# Fitting a Minibinder to a GNAT Acetyltransferase

How does a small, highly charged protein settle onto a surface where greasy, polar and charged groups lie side by side? That was the problem posed by this site on a GNAT family acetyltransferase from Actinomycetes. Burying nonpolar surface pays, but each polar group stripped of water needs a new partner.

Here is the target: MSVDVRLHHHDADQARRIVDELVSLYLAVYPDGGEFHSEDRYRRQLGGHMQAPGWELVTATAKGELVGYAYGFPLSAQTRWWSGIQQPVPAGFTQESGTRTFALSELLVRPSWQHRGIGRALHHELLGTRAEERSTLLADPDNFVAQAAYRSWGWRKITKLQPSWNGAPLYDVLTRPGGQLRSG

And here is the 63-residue starting binder: DEDDEDDEDDEEISKEFIEEFFDWLEKKGIPYDDPVSGNGKKAFRKLKKKHYAKFLKERRKKQ

Predicted structure:
Amino acid sequence: MSVDVRLHHHDADQARRIVDELVSLYLAVYPDGGEFHSEDRYRRQLGGHMQAPGWELVTATAKGELVGYAYGFPLSAQTRWWSGIQQPVPAGFTQESGTRTFALSELLVRPSWQHRGIGRALHHELLGTRAEERSTLLADPDNFVAQAAYRSWGWRKITKLQPSWNGAPLYDVLTRPGGQLRSG
Amino acid sequence: DEDDEDDEDDEEISKEFIEEFFDWLEKKGIPYDDPVSGNGKKAFRKLKKKHYAKFLKERRKKQ
């Protein structure tokens, strides 16, 4: 199946041309997501993230159709990413410089294309070229499939985090040591 | 999809067995790598229905 799937990297300027496709696929993954997964909320979040210097997207296409994508961005010194930590973390854990932490913000695959290794390919393609010291993501503690995949890819749970807005989910905070050897 | 009524299964799997099951799936090369948020419970039930009995059988043989 991987032979029929093509992966492409995009910066924010390039991705602006396909935002509607990204949103459409997000809604297909979360077809009745209520307030948390609404189209308006996702467009605002994506647009805000795309302003981060170093934002990067990898898309997966098959037969000319978008079947999955992953994106992330480096956390700036002014990041609000760590707001809402629920359990103590080591001193200095949340300090950011713009080059320390890459936040993997979305990783998703069209439902009819799931369980074919596409998520793994997107993850490795996106993170394999990053130079940050570590990556982080927020994971639903009850999504056992995603948690198992992240664990097998080297992610470890460090703490829990709940965003401050009403009804915000409680997430596991996962981190992964910095990427592969860059010098080759 | 059409098996929503199975959400109330009578068997609960401990966290230790869940991790062990996914390690076994990885060793077998069975794909499960779609980080679907939302209803990961349905995705897990699919894997369990297909593979869990064989996992338990092989696990007992290694004791």

All the structures and binding changes we will discuss were computed, and none was measured. Each design was made from the best one so far, which we will call the reference, and compared with it. The starting reference could not be placed on the target with confidence.

## The binder's central loop

We began with Asp34→His, in the loop between the binder's helices, where the aspartate had no reliable contacts. When we introduced it, what we saw was roughly steady predicted binding. The histidine variant had no convincing position either, so the comparison said little about this residue, and the reference stayed.

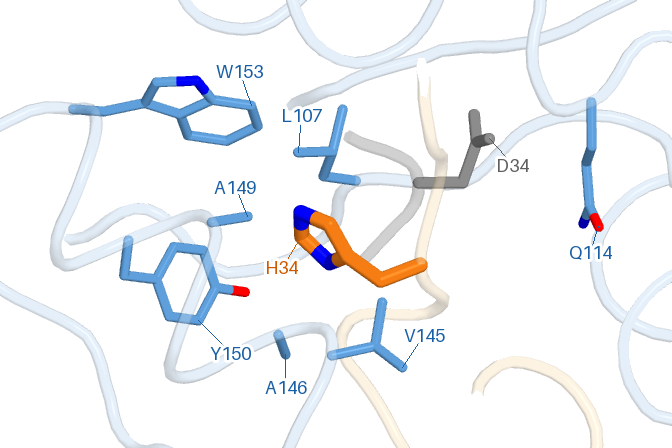
Asp34→His near target Gln114, Val145 and Trp153, with the old side chain gray, the new one orange and target residues blue. Dashes in these pictures mark polar contacts in a single prediction; the text follows the consensus of the predictions, so the two can differ.

Next door, Pro35 also lacked defined partners. Pro35→Leu was evaluated for its effect on binding, and the predicted call was strongly favorable. A confident complex appeared, with the leucine against target Gln114, His115 and Val145. Removing proline may have freed the backbone while leucine supplied nonpolar surface to bury. This became the reference.

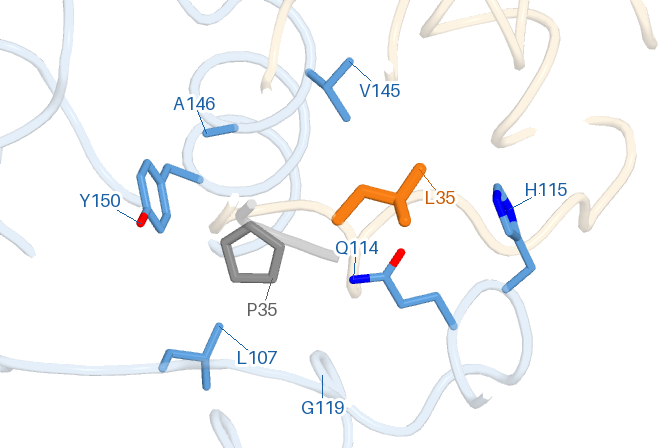
Pro35→Leu among target residues including Gln114, His115 and Val145.

Gly38→Leu replaced a loop residue whose backbone hydrogen-bonded to target Tyr30. In this variant, the modelled interaction was greatly weakened, and no dependable complex remained. Glycine fits tight spaces and adopts backbone angles that other residues resist, and either property could have mattered here.

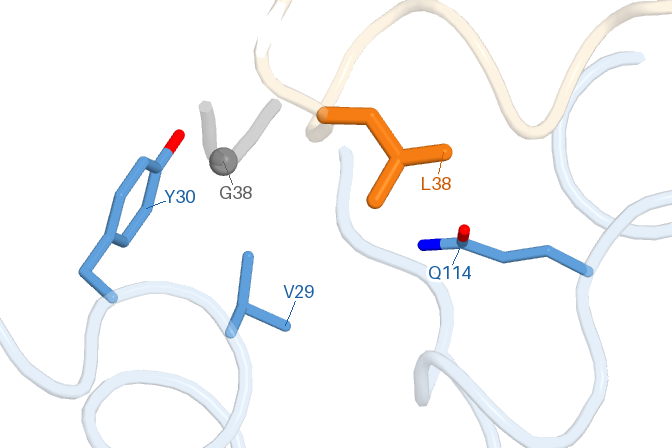
Gly38→Leu beside target Val29, Tyr30 and Gln114.

Asp33→Tyr changed a loop aspartate that lay against target Arg120, Ala149 and Trp153, with a salt bridge to the arginine and a hydrogen bond to the tryptophan. All told, the variant was predicted to bind far more weakly. Tyrosine touched only Arg120. Binder Glu19 and Asp34 gained contacts with target Arg151 and Gly117, respectively, but the hydrogen bonds from binder Glu26 to target Ser152 and from Gly38 to target Tyr30 disappeared. The large ring probably displaced the loop.

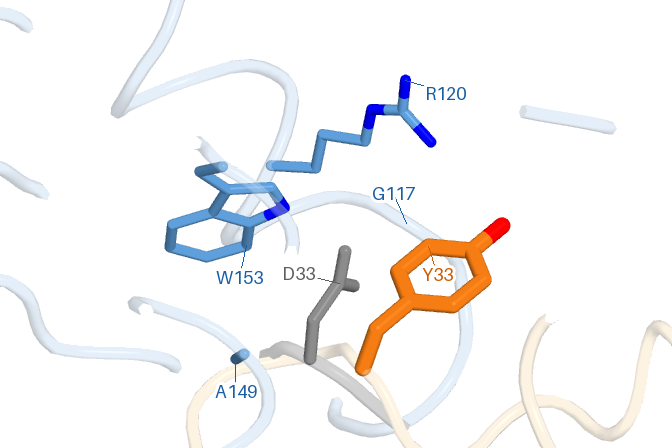
Asp33→Tyr with target Gly117, Arg120, Ala149 and Trp153.

## The face of the first helix

In the binder's first helix, Ile18 rested on target Phe144. Here was the call for Ile18→Trp: predicted binding was sharply down. The binder no longer had a trustworthy placement. Two aromatic rings can pack well together, but a space suited to isoleucine may have been too small for tryptophan.

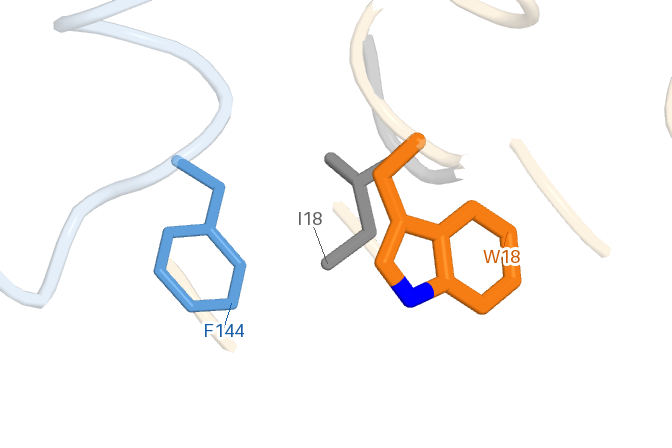
Ile18→Trp next to target Phe144.

## The loop against the target's helices

Back in the loop, Val36→Lys changed a side chain surrounded by target Leu107, Ala146, Tyr150 and Trp153. With lysine introduced, what we saw was much looser computed binding, without a reliable arrangement to inspect. The likely cost was putting a long, charged side chain into a nonpolar pocket.

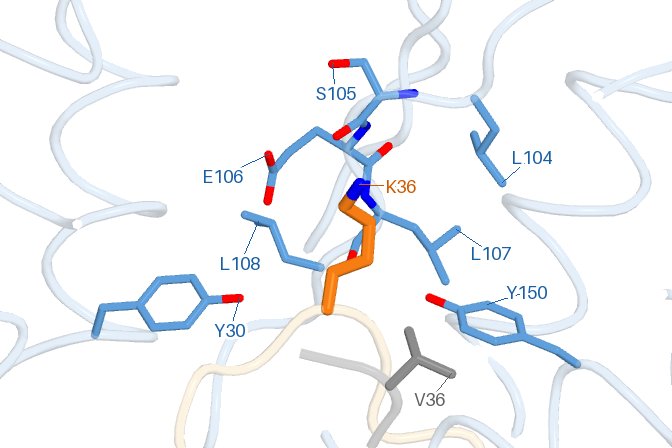
Val36→Lys, overlaid on the earlier design's pose, with target Tyr30, Leu107 and Tyr150.

Asp34→Leu returned to a residue that now had partners. The aspartate touched target Val109 and Gln114 and hydrogen-bonded to the backbone of His115, Arg116 and Gly117. The edit was evaluated, and the predicted call was strongly unfavorable, with confidence in the complex gone. A carboxylate can accept hydrogen bonds from a run of backbone NH groups. Leucine has a similar shape but presumably left those groups unsatisfied.

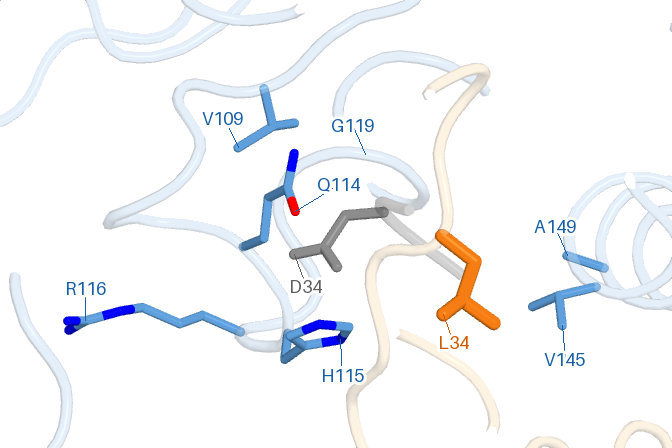
Asp34→Leu with target Val109, Gln114, His115 and Arg116.

Asp33→Ala removed the carboxylate that bonded to target Arg120 and Trp153. In this variant, the predicted interaction was strengthened, and it became the reference. Alanine touched only Trp153, while neighboring binder Asp34 gained packing against target Gly117 and Ile118 and a hydrogen bond to the Ile118 backbone. Taken with the tyrosine result, this suggested that a small residue at 33 let the loop seat more closely, which outweighed the salt bridge.

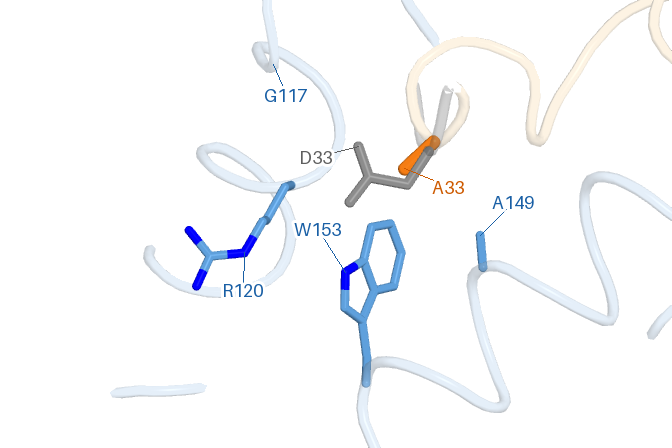
Asp33→Ala with target Gly117, Arg120, Ala149 and Trp153.

## The flanking helices

Glu19→Ile altered a first-helix residue that made a backbone hydrogen bond to target Arg151. All told, this variant was expected to bind more weakly. Isoleucine only grazed the arginine, and binder Ser37, off in the loop, lost its contact with target Tyr30 and its bond to the Leu107 backbone. Removing an acid near the arginine may have shifted the binder as a whole.

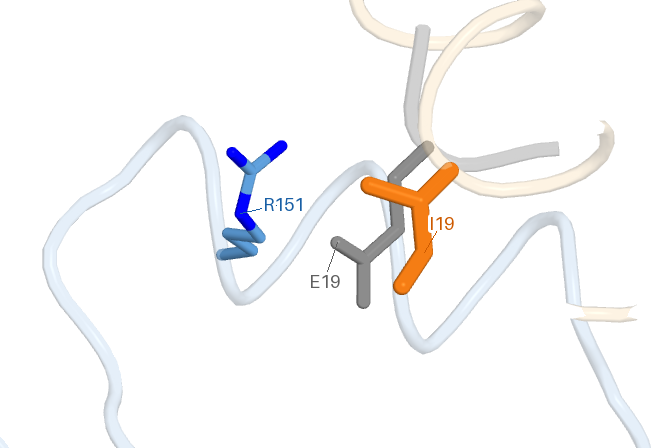
Glu19→Ile beside target Arg151.

On the binder's second helix, Leu47 leaned against target Val145. The call for Leu47→Asp was that modelled binding went far down, and the binder could no longer be placed with confidence. Aspartate is shorter than leucine and costly to pull out of water, so it was probably a poor partner for valine.

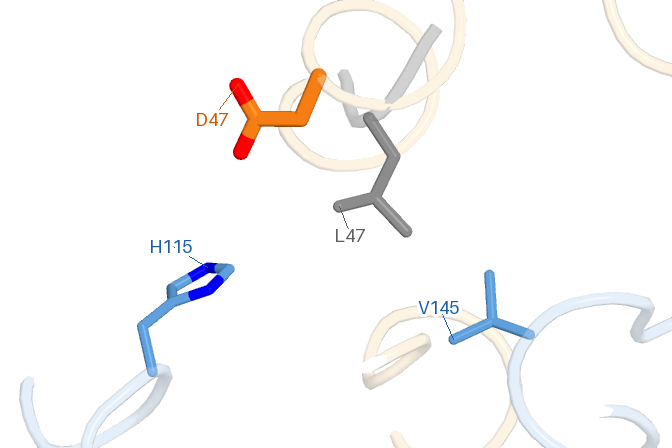
Leu47→Asp, overlaid on the earlier design's pose, with target His115 and Val145.

## The loop's nonpolar pair

Leu35→Phe enlarged the side chain lying against target Gln114, His115 and Val145. When we introduced it, we saw looser predicted binding. The ring kept Gln114 and His115 but missed Val145. Binder Asp34 gained a backbone hydrogen bond to target Gln114, yet Ser37 let go of target Tyr30 and Leu107, and Glu26 lost its bond to target Ser152. A flat ring apparently fitted less well than branched leucine.

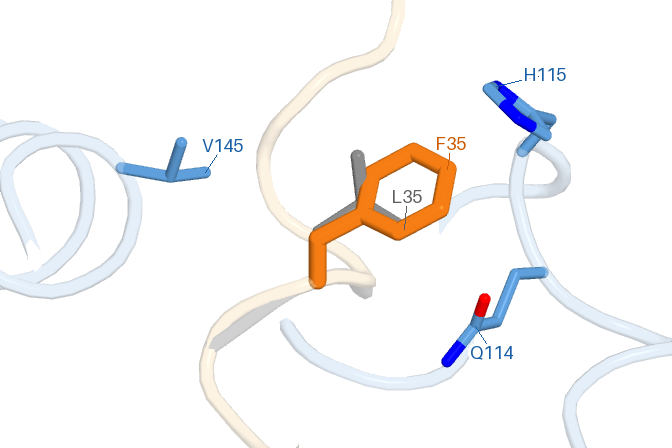
Leu35→Phe with target Gln114, His115 and Val145.

Val36→Ile added a carbon within the pocket of target Leu107, Ala146, Tyr150 and Trp153. On evaluation, the predicted call was favorable, and this became the reference. Isoleucine kept those contacts and reached Ala149, probably filling the pocket more fully.

Other contacts shifted too. Binder Glu26 traded its hydrogen bond to target Ser152 for a salt bridge with Arg120, and binder Pro31 traded a backbone bond to target His115 for contact with Arg116. Binder Asp34 gained a backbone bond to target Gln114 and stopped packing against Ile118.

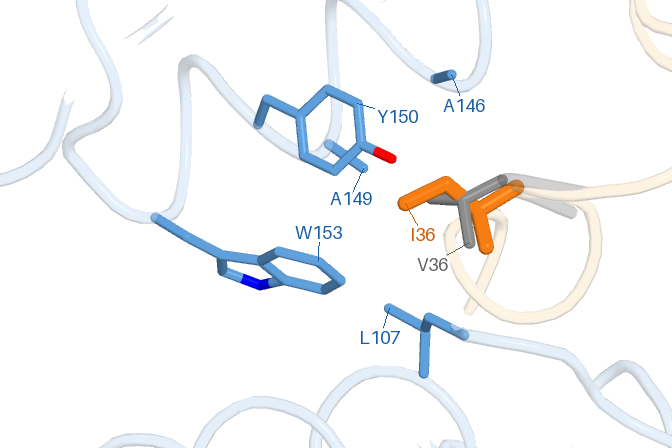
Val36→Ile among target Leu107, Ala146, Ala149, Tyr150 and Trp153.

## The loop's entrance and the amino terminus

Pro31→Asn replaced a loop proline that touched target His115 and Arg116. In this variant, the computed interaction was essentially preserved. Asparagine kept both contacts, added Gly117 and hydrogen-bonded to the His115 backbone, while binder Asp34 also reached that histidine. Perhaps the loss of proline's rigidity offset these additions. The reference kept its proline.

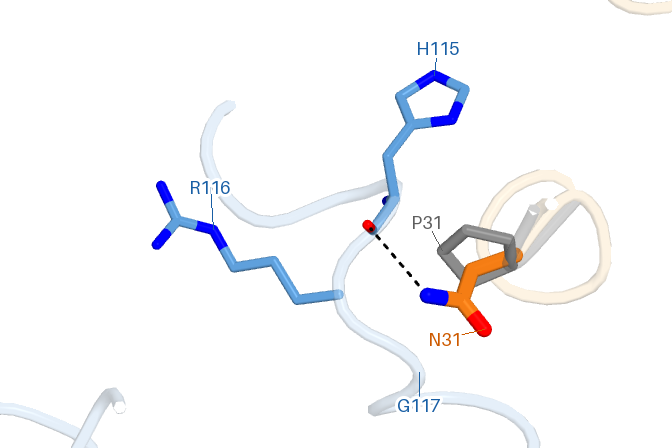
Pro31→Asn with target His115, Arg116 and Gly117.

Asp3→His lay near the binder's amino terminus, where the aspartate had no lasting contact with the target. All told, the variant was predicted to bind about the same. Histidine found no steady partner either, which likely explained the indifference, and the edit was not kept.

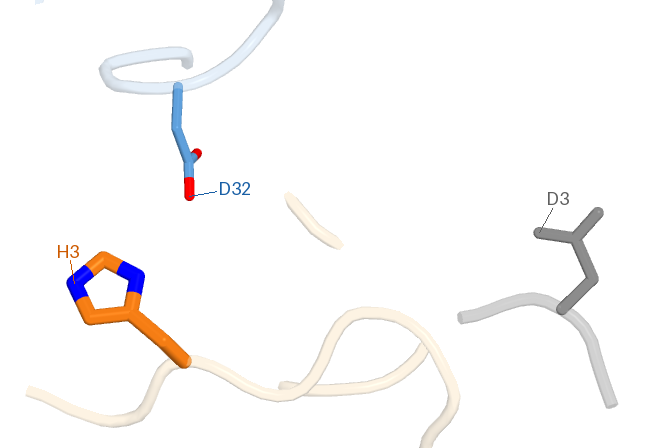
Asp3→His, with the old binder overlaid on the new pose and target Asp32 drawn.

## The loop against the target's backbone

Asp34→Leu came up again, now alongside Ala33 and Ile36. Here the aspartate touched target Val109, Gln114 and Gly117, made a backbone bond to Gln114, and hydrogen-bonded to the target backbone from His115 through Gly119. Here was the call: predicted binding was again steeply down, with no credible complex. The improved neighbors evidently could not make up for losing that polar network.

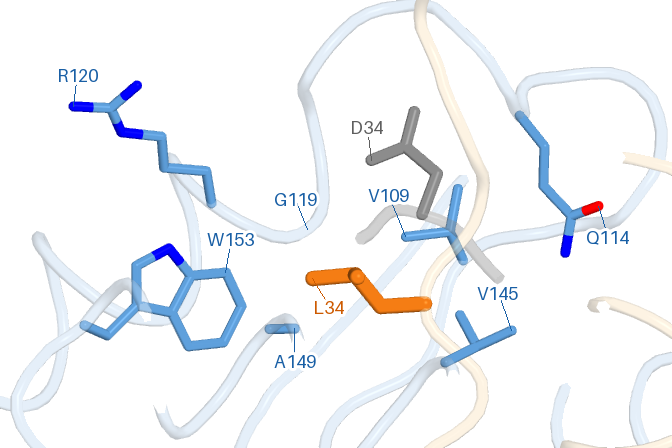
Asp34→Leu, overlaid on the earlier design's pose, with target Val109, Gln114 and Gly119.

Tyr32→Phe removed just the hydroxyl from a loop residue that lay on target Ala148 and Ala149 and hydrogen-bonded to the Ala148 backbone. Once we introduced it, we saw far looser modelled binding. The ring still touched both alanines, but the hydrogen bond was gone. Binder Glu26, Pro31 and Asp34 lost contacts with target Arg120, Arg116 and Val109, respectively, although Asp34 gained His115. The hydroxyl seemed to hold the surrounding interface in register.

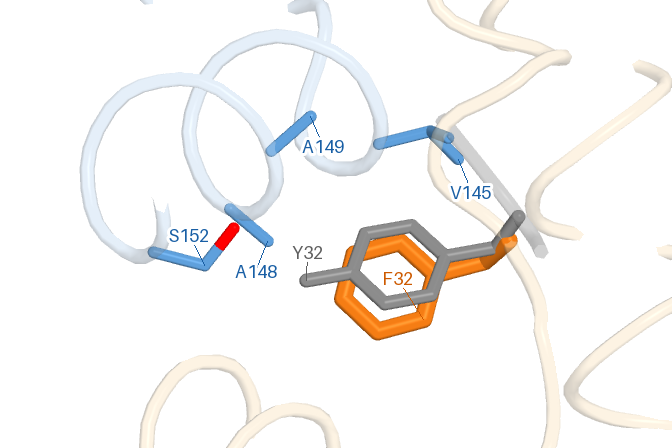
Tyr32→Phe with target Val145, Ala148, Ala149 and Ser152.

Ser37→Glu changed a loop serine tucked against target Tyr30 and Leu108 and hydrogen-bonded to the Leu107 backbone. It was evaluated, and the predicted call was strongly unfavorable. Glutamate kept the packing and bonded to Tyr30, but it lost the Leu107 bond and brought its negative charge close to target Glu106. Those costs probably outweighed the gains elsewhere, where binder Asp34 touched target Ile118 and Ile36 made a backbone bond to target Asn143.

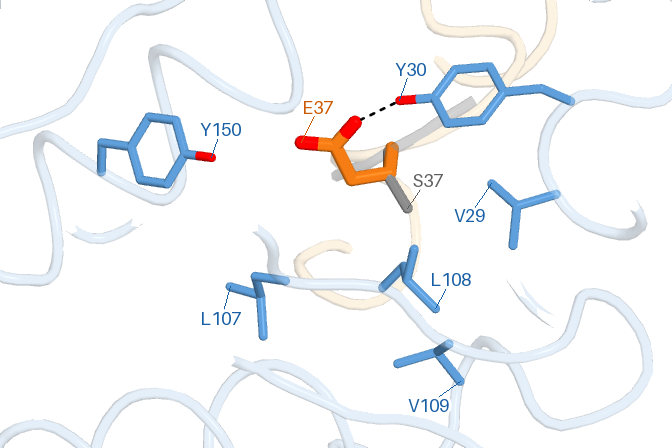
Ser37→Glu with target Tyr30, Leu107 and Leu108.

## The whole interface

The best design carried Pro35→Leu, Asp33→Ala and Val36→Ile. It had a confidently modelled interface and was predicted to bind far better than the start.

Here is its sequence: DEDDEDDEDDEEISKEFIEEFFDWLEKKGIPYADLISGNGKKAFRKLKKKHYAKFLKERRKKQ

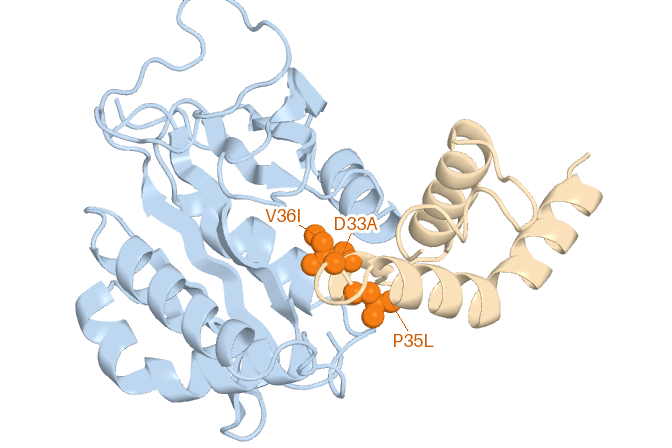
The final complex, with the target pale blue, the binder pale orange and the side chains that differ from the start as orange spheres.

So what did this target want from a binder? Above all, the predictions favored a closely fitted loop from positions 32 to 38. Its polar side chains addressed the target's backbone: Asp34 along His115 to Gly119, Tyr32 at Ala148, and Ser37 at Leu107. Between them, the predictions favored branched nonpolar residues, leucine at 35 and isoleucine in the pocket at 36, along with small ones, alanine at 33 and glycine at 38.

The binder's helices supported that loop in the model. Ile18, Phe22, Phe44 and Leu47 covered the target's Phe144 and Val145 patch, while acidic Glu19 and Asp23 met target Arg151, and Glu26 met target Arg120. Of these helix positions, only 18, 19 and 47 were tested.

The predictions argued against bulk at 33 and 38, larger aromatic replacements at 18 and 35, charge at 36 and 47, and a long acid at 37 near target Glu106. They also disfavored stripping the polar groups from 19, 32 or 34. Extra contacts alone were a poor guide, and the favored edits were those that appeared to help the whole loop sit well.